# Side-chain swaps in a minibinder against ribosomal protein L36

A tyrosine was the only aromatic residue at this site on ribosomal protein L36 from Synechococcus elongatus, sitting among leucines, glutamates and arginines. All structures and binding changes below came from computational prediction, and none was observed in an experiment.

Target: MSRSEQLQQLILSYYREDADLAAQLAALRYCQISRFWFVLRINCPHASIADRLAAVLPQLRTPIAELRLARHIKLRSPGQRAQLFPVQVPQLDSSSLKGSDRRPE

Starting minibinder, 78 residues: SERARIGRVWARFQRRFDRVFARLKRSRSPAGRDALYRELMRLVARFLRRIRREVTDPEIARYAFSAAAGRMNAVLED

The two are predicted to dock like this:
């Protein structure tokens, strides 16, 4: 299994018991993923894939943040400028309020 | 206490994780290695979910998340 496939499966398996969230990130299977200098690079085969992943960026950020895989996410596709997004680590505060707030954050 | 209880949850997770990781390091079969890697991912995902659901002290949660991430990153560097 390649490092790209390992990273794909790690991120996707984070949601393996949540079919809706896993389905939202399924486009990741078509991407080449690598890590350089605290950046998770996601090279998409075309812009529609990159747009889908950008639309679900909070769901993509969560496993990357909790597993400390990178500090930034770089989405790339042919014909688009690369998009660079920070990864934040805010989930600890949300988990302390879990009983009163069930929304994904 | 919450600290003592989470310490026991962590110790059980750590034992299971390290056992599977040791088997992964010894495994030579591509299919066997893939299965063991998926098991490590399952263990981490379940542990993190349990911490999110059960821990109220943010310092305990932060430490537990960091410790689990360190273990998974060691697997990725192997």
């Amino acid at each position: 299994m390649s490092r790209s496939e390992q990273l794909q499966q790690l991120i996707l398996s984070y949601y393996r018991e949540d079919a809706d969230l896993a389905a939202q990130l399924a486009a990741l299977r078509y991407c080449q993923i690598s890590r350089f200098w605290f950046v998770l690079r996601i090279n998409c085969p075309h812009a529609s894939i990159a747009d889908r992943l950008a639309a679900v960026l909070p769901q993509l950020r969560t496993p990357i943040a909790e597993l400390r895989l990178a500090r930034h996410i770089k989405l790339r596709s042919p014909g688009q400028r690369a998009q660079l997004f920070p990864v934040q680590v805010p989930q600890l505060d949300s988990s302390s309020l879990k009983g009163s707030d069930r929304r994904p954050e | 206490s919450e600290r003592a209880r989470i310490g026991r949850v962590w110790a059980r997770f750590q034992r299971r994780f390290d056992r599977v990781f040791a088997r992964l390091k010894r495994s030579r079969s591509p299919a066997g290695r893939d299965a063991l890697y998926r098991e490590l991912m399952r263990l981490v995902a379940r542990f993190l979910r349990r911490i999110r659901r059960e821990v109220t002290d943010p310092e305990i949660a932060r430490y537990a998340f960091s410790a689990a991430a360190g273990r998974m990153n060691a697997v990725l560097e192997d």

The binder faced the target with helices 2 and 3. Each variant was built on, and compared with, the best design so far, called the parent.

## p.Gly7Asp/p.Phe65Ile

Predicted binding was much weaker with p.Gly7Asp/p.Phe65Ile. In the parent, Gly7 on helix 1 had no steady target contact, while Phe65 on helix 3 grazed target Glu66 and Arg68. The variant could not be placed reliably, and this pair alone could not show which swap was responsible.

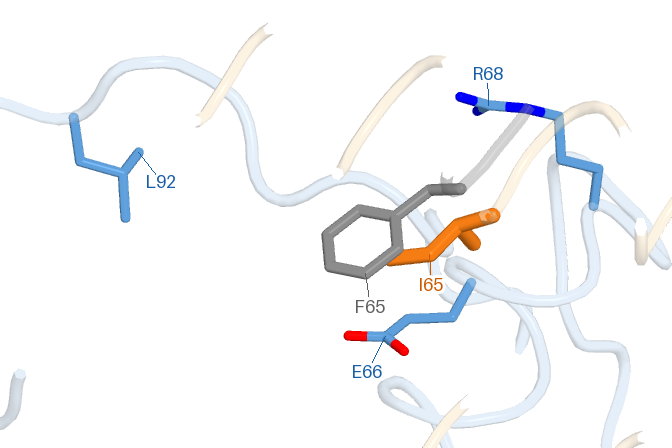
The p.Phe65Ile swap, with the old side chain gray, the new one orange and target Glu66, Arg68 and Leu92 blue. Only one of the repeated predictions is pictured each time, with dashes for its possible hydrogen bonds; only those that persist from model to model count as bonds in the text.

## p.Leu48Asn/p.Arg53Gln

The helix 2 pair p.Leu48Asn/p.Arg53Gln was predicted to be severely damaging. Binder Leu48 had rested against target Leu67, and Arg53 had just reached target Lys98. No dependable binding mode emerged. Putting a polar amide into a leucine pairing was a plausible cause, though neither swap was tested alone.

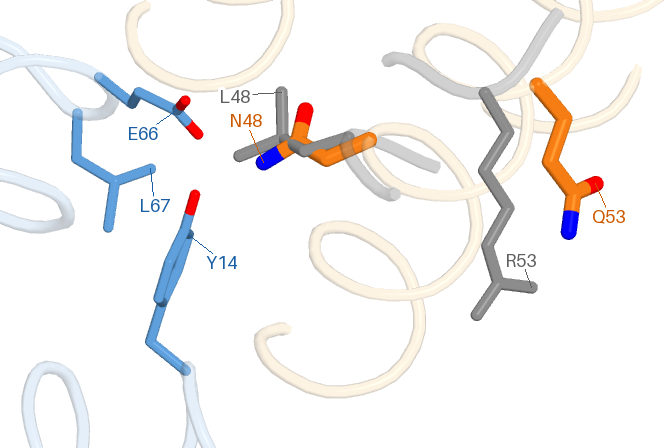
The p.Leu48Asn/p.Arg53Gln variant overlaid on the parent's pose, near target Tyr14, Glu66 and Leu67.

## p.Glu77Met

With p.Glu77Met, the design was expected to be a far weaker binder, and its placement became uncertain. Binder Glu77, at the end of helix 3, had only brushed target Arg3. That contact hardly explained the loss, although a negative charge may have suited this arginine-bearing edge of the site.

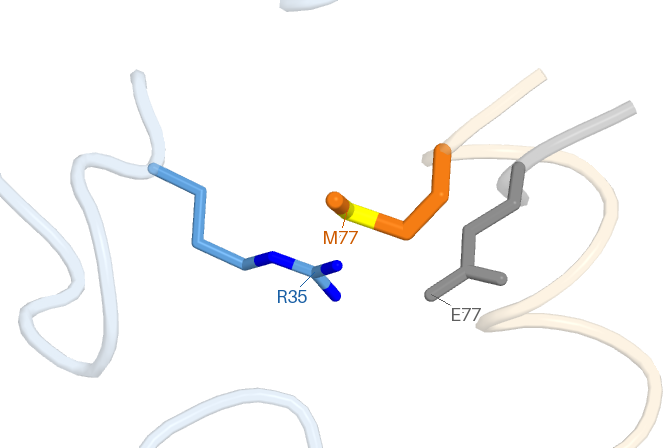
The p.Glu77Met swap beside target Arg35.

## p.Asn73Gln

The predicted effect of p.Asn73Gln was negative. From helix 3, binder Asn73 had hydrogen-bonded to target Arg35 and the backbone of target Leu67. Glutamine carries the same amide one carbon farther out, which probably spoiled that geometry, but the modelled complex was too uncertain to confirm it.

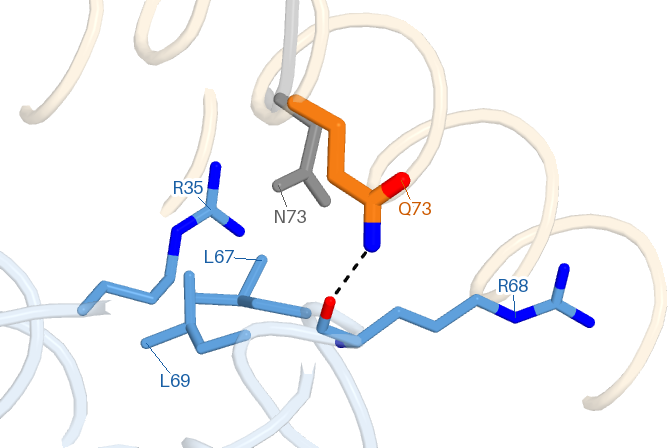
The p.Asn73Gln swap with target Arg35, Leu67, Arg68 and Leu69.

## p.Ala69Asn

The modelled interface deteriorated sharply with p.Ala69Asn. Binder Ala69 on helix 3 had tucked its methyl group against target Leu67 and Arg68. The variant found no convincing fit, perhaps because a larger, polar side chain lacked room there.

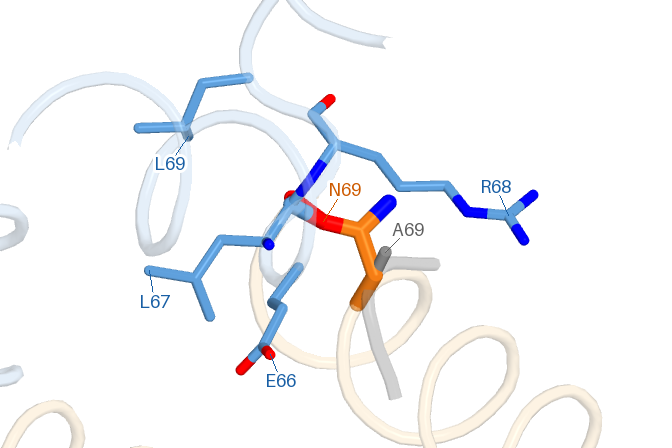
The p.Ala69Asn swap against target Glu66, Leu67, Arg68 and Leu69.

## p.Pro58Trp

Introducing p.Pro58Trp made predicted binding much weaker. Binder Pro58 had lightly touched target Leu92, and the tryptophan variant had no trustworthy pose. The contacts offered little explanation, though proline often suits the start of a helix and may have helped position helix 3.

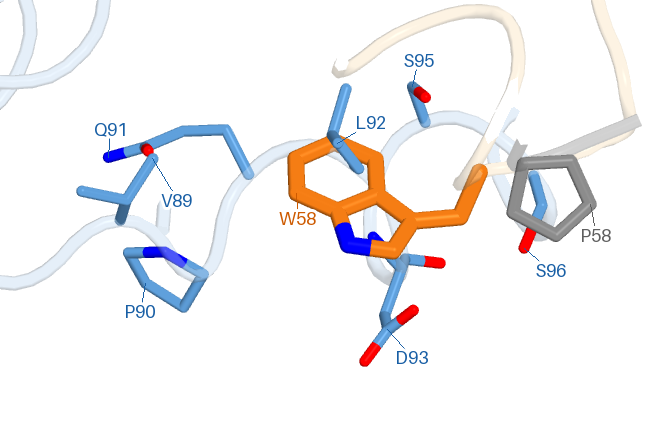
The p.Pro58Trp variant superposed on the parent, near target Pro90, Gln91, Leu92 and Asp93.

## p.Phe65Leu/p.Ser66Ala

Together, p.Phe65Leu/p.Ser66Ala had a strongly negative predicted effect. Both helix 3 residues had skimmed target Arg68, and Phe65 also target Glu66. The swaps removed a ring and a hydroxyl, but without a reliable pose neither loss could be singled out.

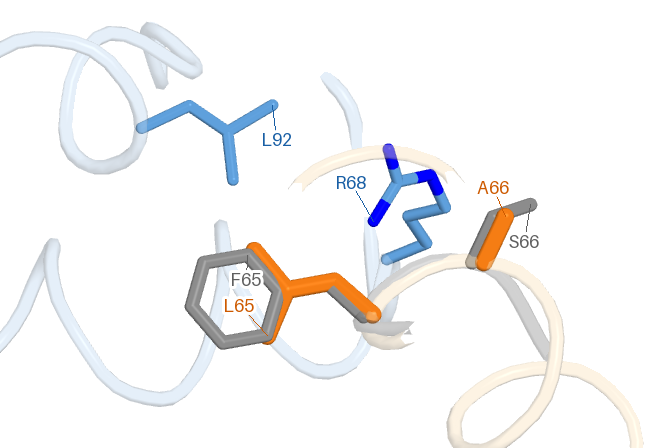
The p.Phe65Leu/p.Ser66Ala variant in the parent's pose, with target Arg68 and Leu92.

## p.Phe65Ile

Predicted binding was much stronger with p.Phe65Ile, and this variant became the parent. Binder Ile65 packed against target Glu66, which phenylalanine had only grazed. Elsewhere, binder Ser66 gained a hydrogen bond to target Arg68, and binder Arg49 and Leu76 settled against target Glu17 and Leu10, respectively. Binder Met41 lost its packing with target Ser13.

The compact, branched side chain may have let the helices seat more closely. Since the first variant also carried this swap, its poor showing pointed to p.Gly7Asp.

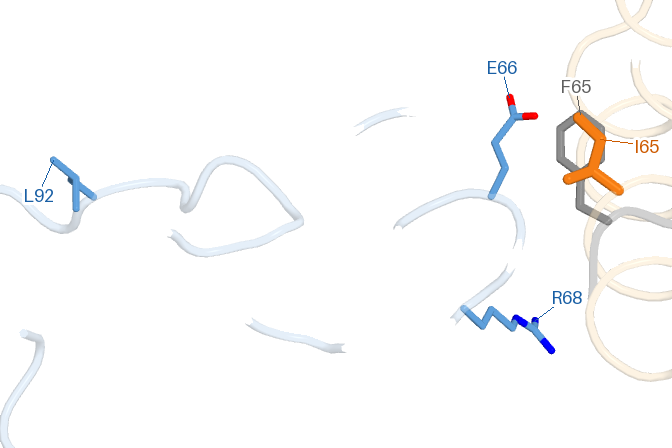
The p.Phe65Ile swap with target Glu66, Arg68 and Leu92.

## p.Asp34Ser/p.Ala69Leu

The variant p.Asp34Ser/p.Ala69Leu was expected to be a much weaker binder. Asp34 on binder helix 2 had leaned on target Met1 and hydrogen-bonded to its backbone, while binder Ala69 had fitted against target Leu67 and Arg68. The new pose was doubtful. Leucine may have crowded that spot, but serine could have contributed too.

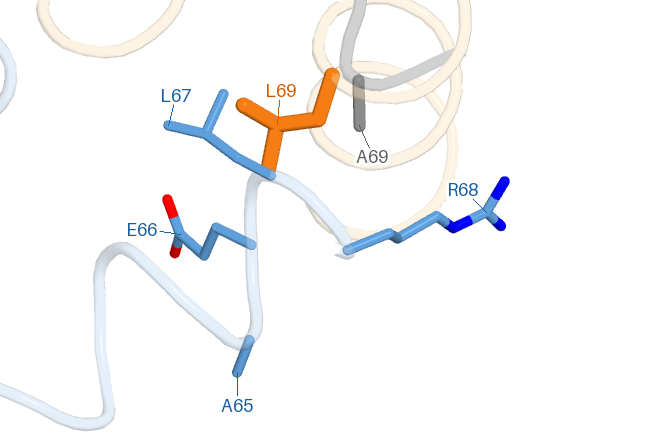
The p.Ala69Leu swap overlaid on the parent's pose, facing target Ala65, Glu66, Leu67 and Arg68.

## p.Asp34Ile/p.Arg38Tyr

Combining p.Asp34Ile/p.Arg38Tyr was predicted to be highly damaging. These binder residues, a turn apart on helix 2, had both lain against target Met1. Isoleucine's side chain cannot hydrogen-bond, and tyrosine is stiffer than arginine. Either change might explain why no clear complex emerged.

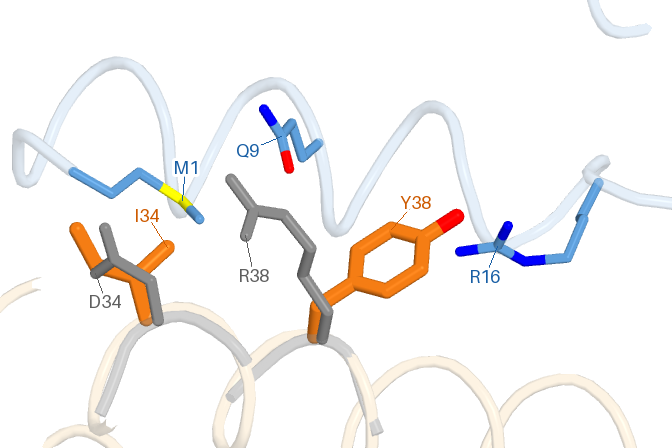
The p.Asp34Ile/p.Arg38Tyr variant superposed on the parent, near target Met1, Gln9 and Arg16.

## p.Asp34Leu/p.Tyr37Glu

Under p.Asp34Leu/p.Tyr37Glu, the modelled interface deteriorated badly. Binder Tyr37 on helix 2 had covered target Met1 and Gln6 and hydrogen-bonded to the Gln6 backbone. Removing its ring along with binder Asp34 plausibly loosened the hold on the target's N-terminus, although the new contacts could not be trusted.

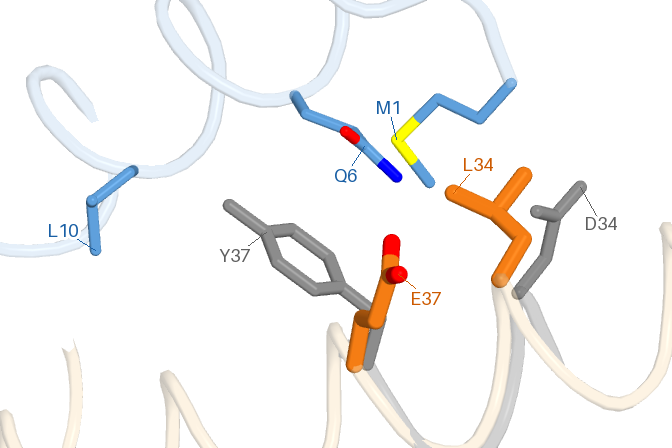
The p.Asp34Leu/p.Tyr37Glu variant in the parent's pose, with target Met1, Gln6 and Leu10.

## p.Arg52Ser/p.Ala69Gly

For p.Arg52Ser/p.Ala69Gly, predicted binding was far weaker. Binder Arg52 on helix 2 had packed against and hydrogen-bonded to target Tyr14, while forming a salt bridge with target Glu66. Serine lacks that reach and charge, and glycine removed the methyl facing target Leu67 and Arg68. Both losses may have mattered, and the pose was unresolved.

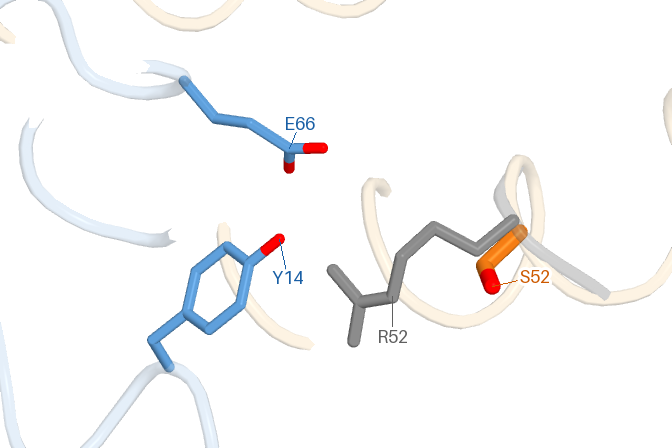
The p.Arg52Ser swap overlaid on the parent's pose, beside target Tyr14 and Glu66.

## p.Ala11Arg

The swap p.Ala11Arg was predicted to be advantageous and joined p.Phe65Ile in the parent. Neither residue at this helix 1 position made steady contact with the target, so the interface did not explain the gain. An indirect effect on the binder's fold or surface charge was possible.

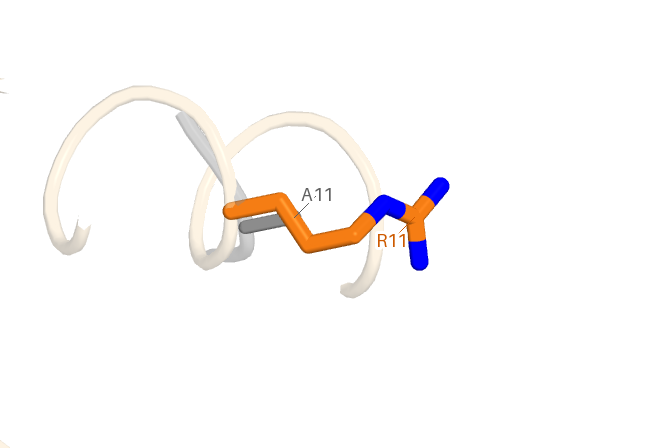
The p.Ala11Arg swap, with no target residue near enough to draw.

## p.Arg62Tyr

The predicted effect of p.Arg62Tyr was strongly negative. Binder Arg62 on helix 3 had no lasting target partner, whereas tyrosine lay against target Leu92, and binder Glu77 gained a salt bridge to target Arg35. These contacts left the loss unexplained, and showed that touching more of the target did not guarantee a better design.

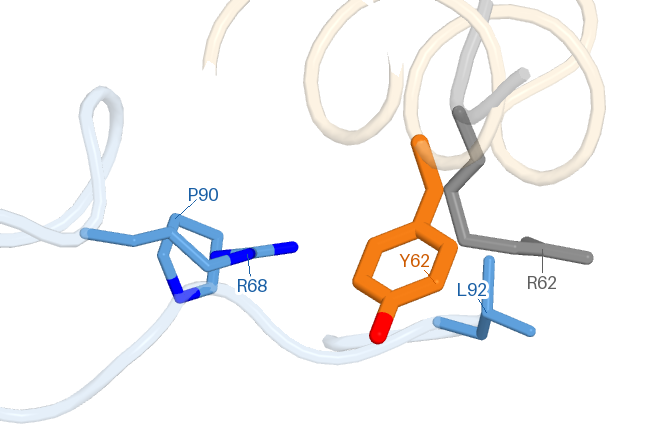
The p.Arg62Tyr swap near target Arg68, Pro90 and Leu92.

## p.Arg52Asp

A much weaker binder was expected from p.Arg52Asp. It put a short acid where the binder's arginine had engaged target Tyr14 and Glu66, probably trading attraction to that glutamate for repulsion. No reliable pose resulted, but this single swap supported the importance of Arg52 itself.

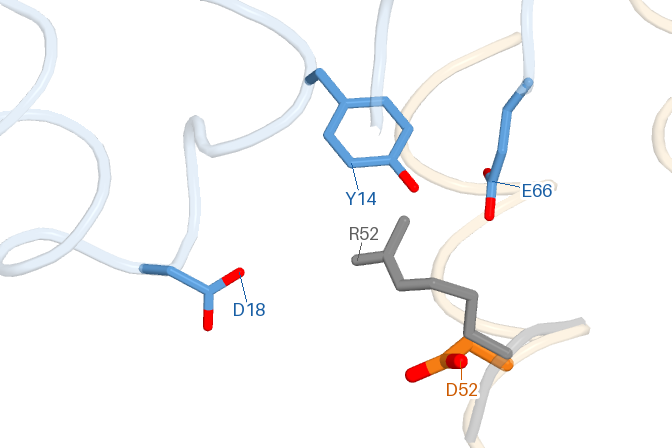
The p.Arg52Asp variant superposed on the parent, with target Tyr14, Asp18 and Glu66.

## p.Leu76Asp

Near the binder's C-terminus, p.Leu76Asp was predicted to be very damaging. Leu76 had met target Leu10 with its side chain and hydrogen-bonded to target Arg3 through its backbone. The variant's placement was uncertain, and burying a charge beside a leucine was the likely cost.

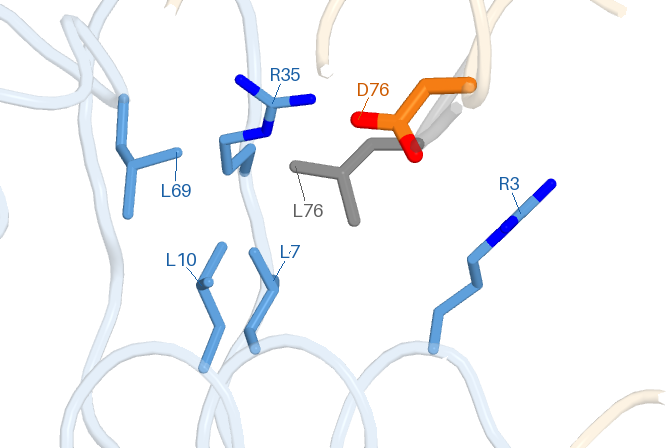
The p.Leu76Asp variant in the parent's pose, among target Arg3, Leu7, Leu10, Arg35 and Leu69.

## p.Ala45Leu/p.Glu77Asp

The modelled interface improved greatly with p.Ala45Leu/p.Glu77Asp, and both swaps were carried forward. On binder helix 2, Ala45 had touched only target Tyr14, whereas leucine also reached target Leu10 and Ser13. Binder Glu77 had no steady contact in this parent, but aspartate formed a salt bridge with target Arg35.

Binder Tyr37 regained its packing against target Met1 and its hydrogen bond to the Gln6 backbone, and binder Met41 met target Ser13 again. Binder Arg42 and Leu48 lost packing with target Arg16 and Tyr14, respectively. Leucine plausibly filled spare space while aspartate positioned its charge better, but their shares could not be separated.

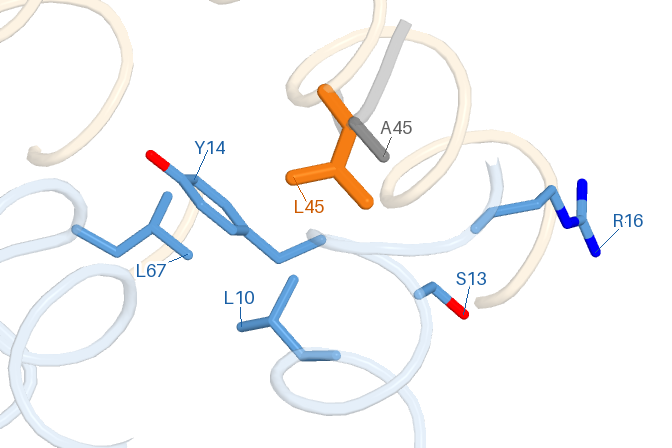
The p.Ala45Leu swap among target Leu10, Ser13, Tyr14, Arg16 and Leu67.

## p.Ala69Gly

On its own, p.Ala69Gly left predicted binding much weaker. The binder's alanine had nestled against target Leu67 and Arg68, but glycine scarcely reached Leu67. Binder Arg38 and Leu48 also lost packing with target Met1 and Glu66, respectively. Alongside the asparagine and leucine variants, this suggested a methyl-sized space, although glycine may also have destabilized the helix.

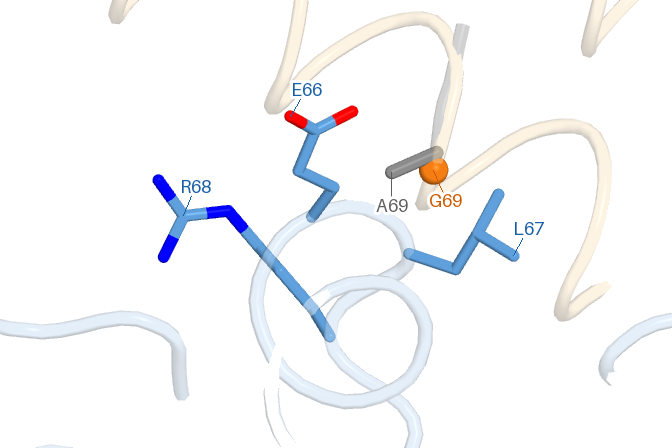
The p.Ala69Gly swap facing target Glu66, Leu67 and Arg68.

## p.Met41Ala

The swap p.Met41Ala was predicted to be tolerated, with essentially no change, and the parent was kept. Binder Met41 on helix 2 had stretched across target Gln9, Leu10 and Ser13, while alanine only brushed Leu10. That packing apparently added little, perhaps because binder Leu45 covered some of the same surface.

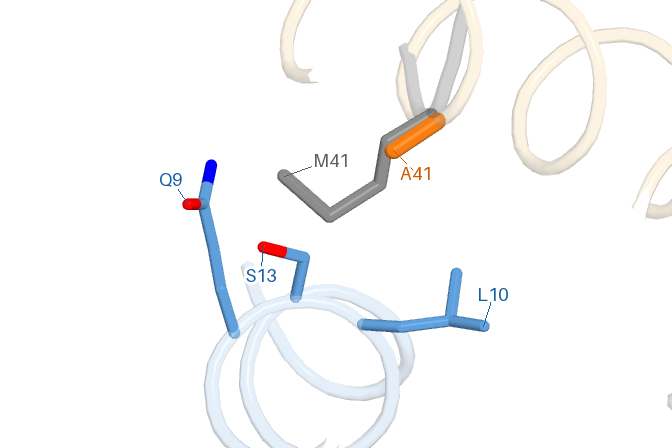
The p.Met41Ala swap with target Gln9, Leu10 and Ser13.

## The best design and what the target favored

The best design carried p.Ala11Arg/p.Ala45Leu/p.Phe65Ile/p.Glu77Asp and was expected to be a much stronger binder than the start, with a confidently modelled interface.

Final sequence: SERARIGRVWRRFQRRFDRVFARLKRSRSPAGRDALYRELMRLVLRFLRRIRREVTDPEIARYAISAAAGRMNAVLDD

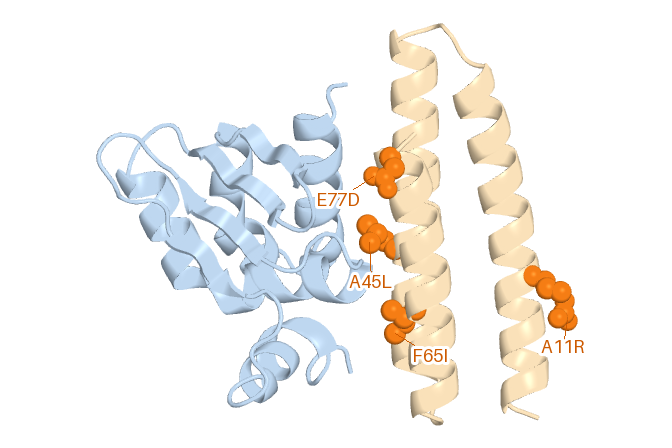
The whole final complex, with the target pale blue, the binder pale orange and side chains that differ from the start as orange spheres.

The predictions favored a closely fitted nonpolar center. Binder Leu45, Leu48 and Leu76 covered target Tyr14 and the nearby leucines, Ile65 did better than phenylalanine against target Glu66, and alanine was preferred at binder position 69. Binder Met41 could be trimmed at little predicted cost.

Around that center, the predictions favored polar groups of suitable length and charge: binder Arg52 for target Tyr14 and Glu66, and binder Asn73 and an acid at position 77 for target Arg35. Binder Arg49 and Arg53 paired with target Glu17. Keeping binder Asp34, Tyr37 and Arg38 around target Met1 was also favored, though only paired swaps tested them.

The binder changes to avoid, by these predictions, were resizing Ala69, lengthening Asn73, placing aspartate at position 7, 52 or 76, removing the acid at 77, and introducing large aromatics at 58 or 62.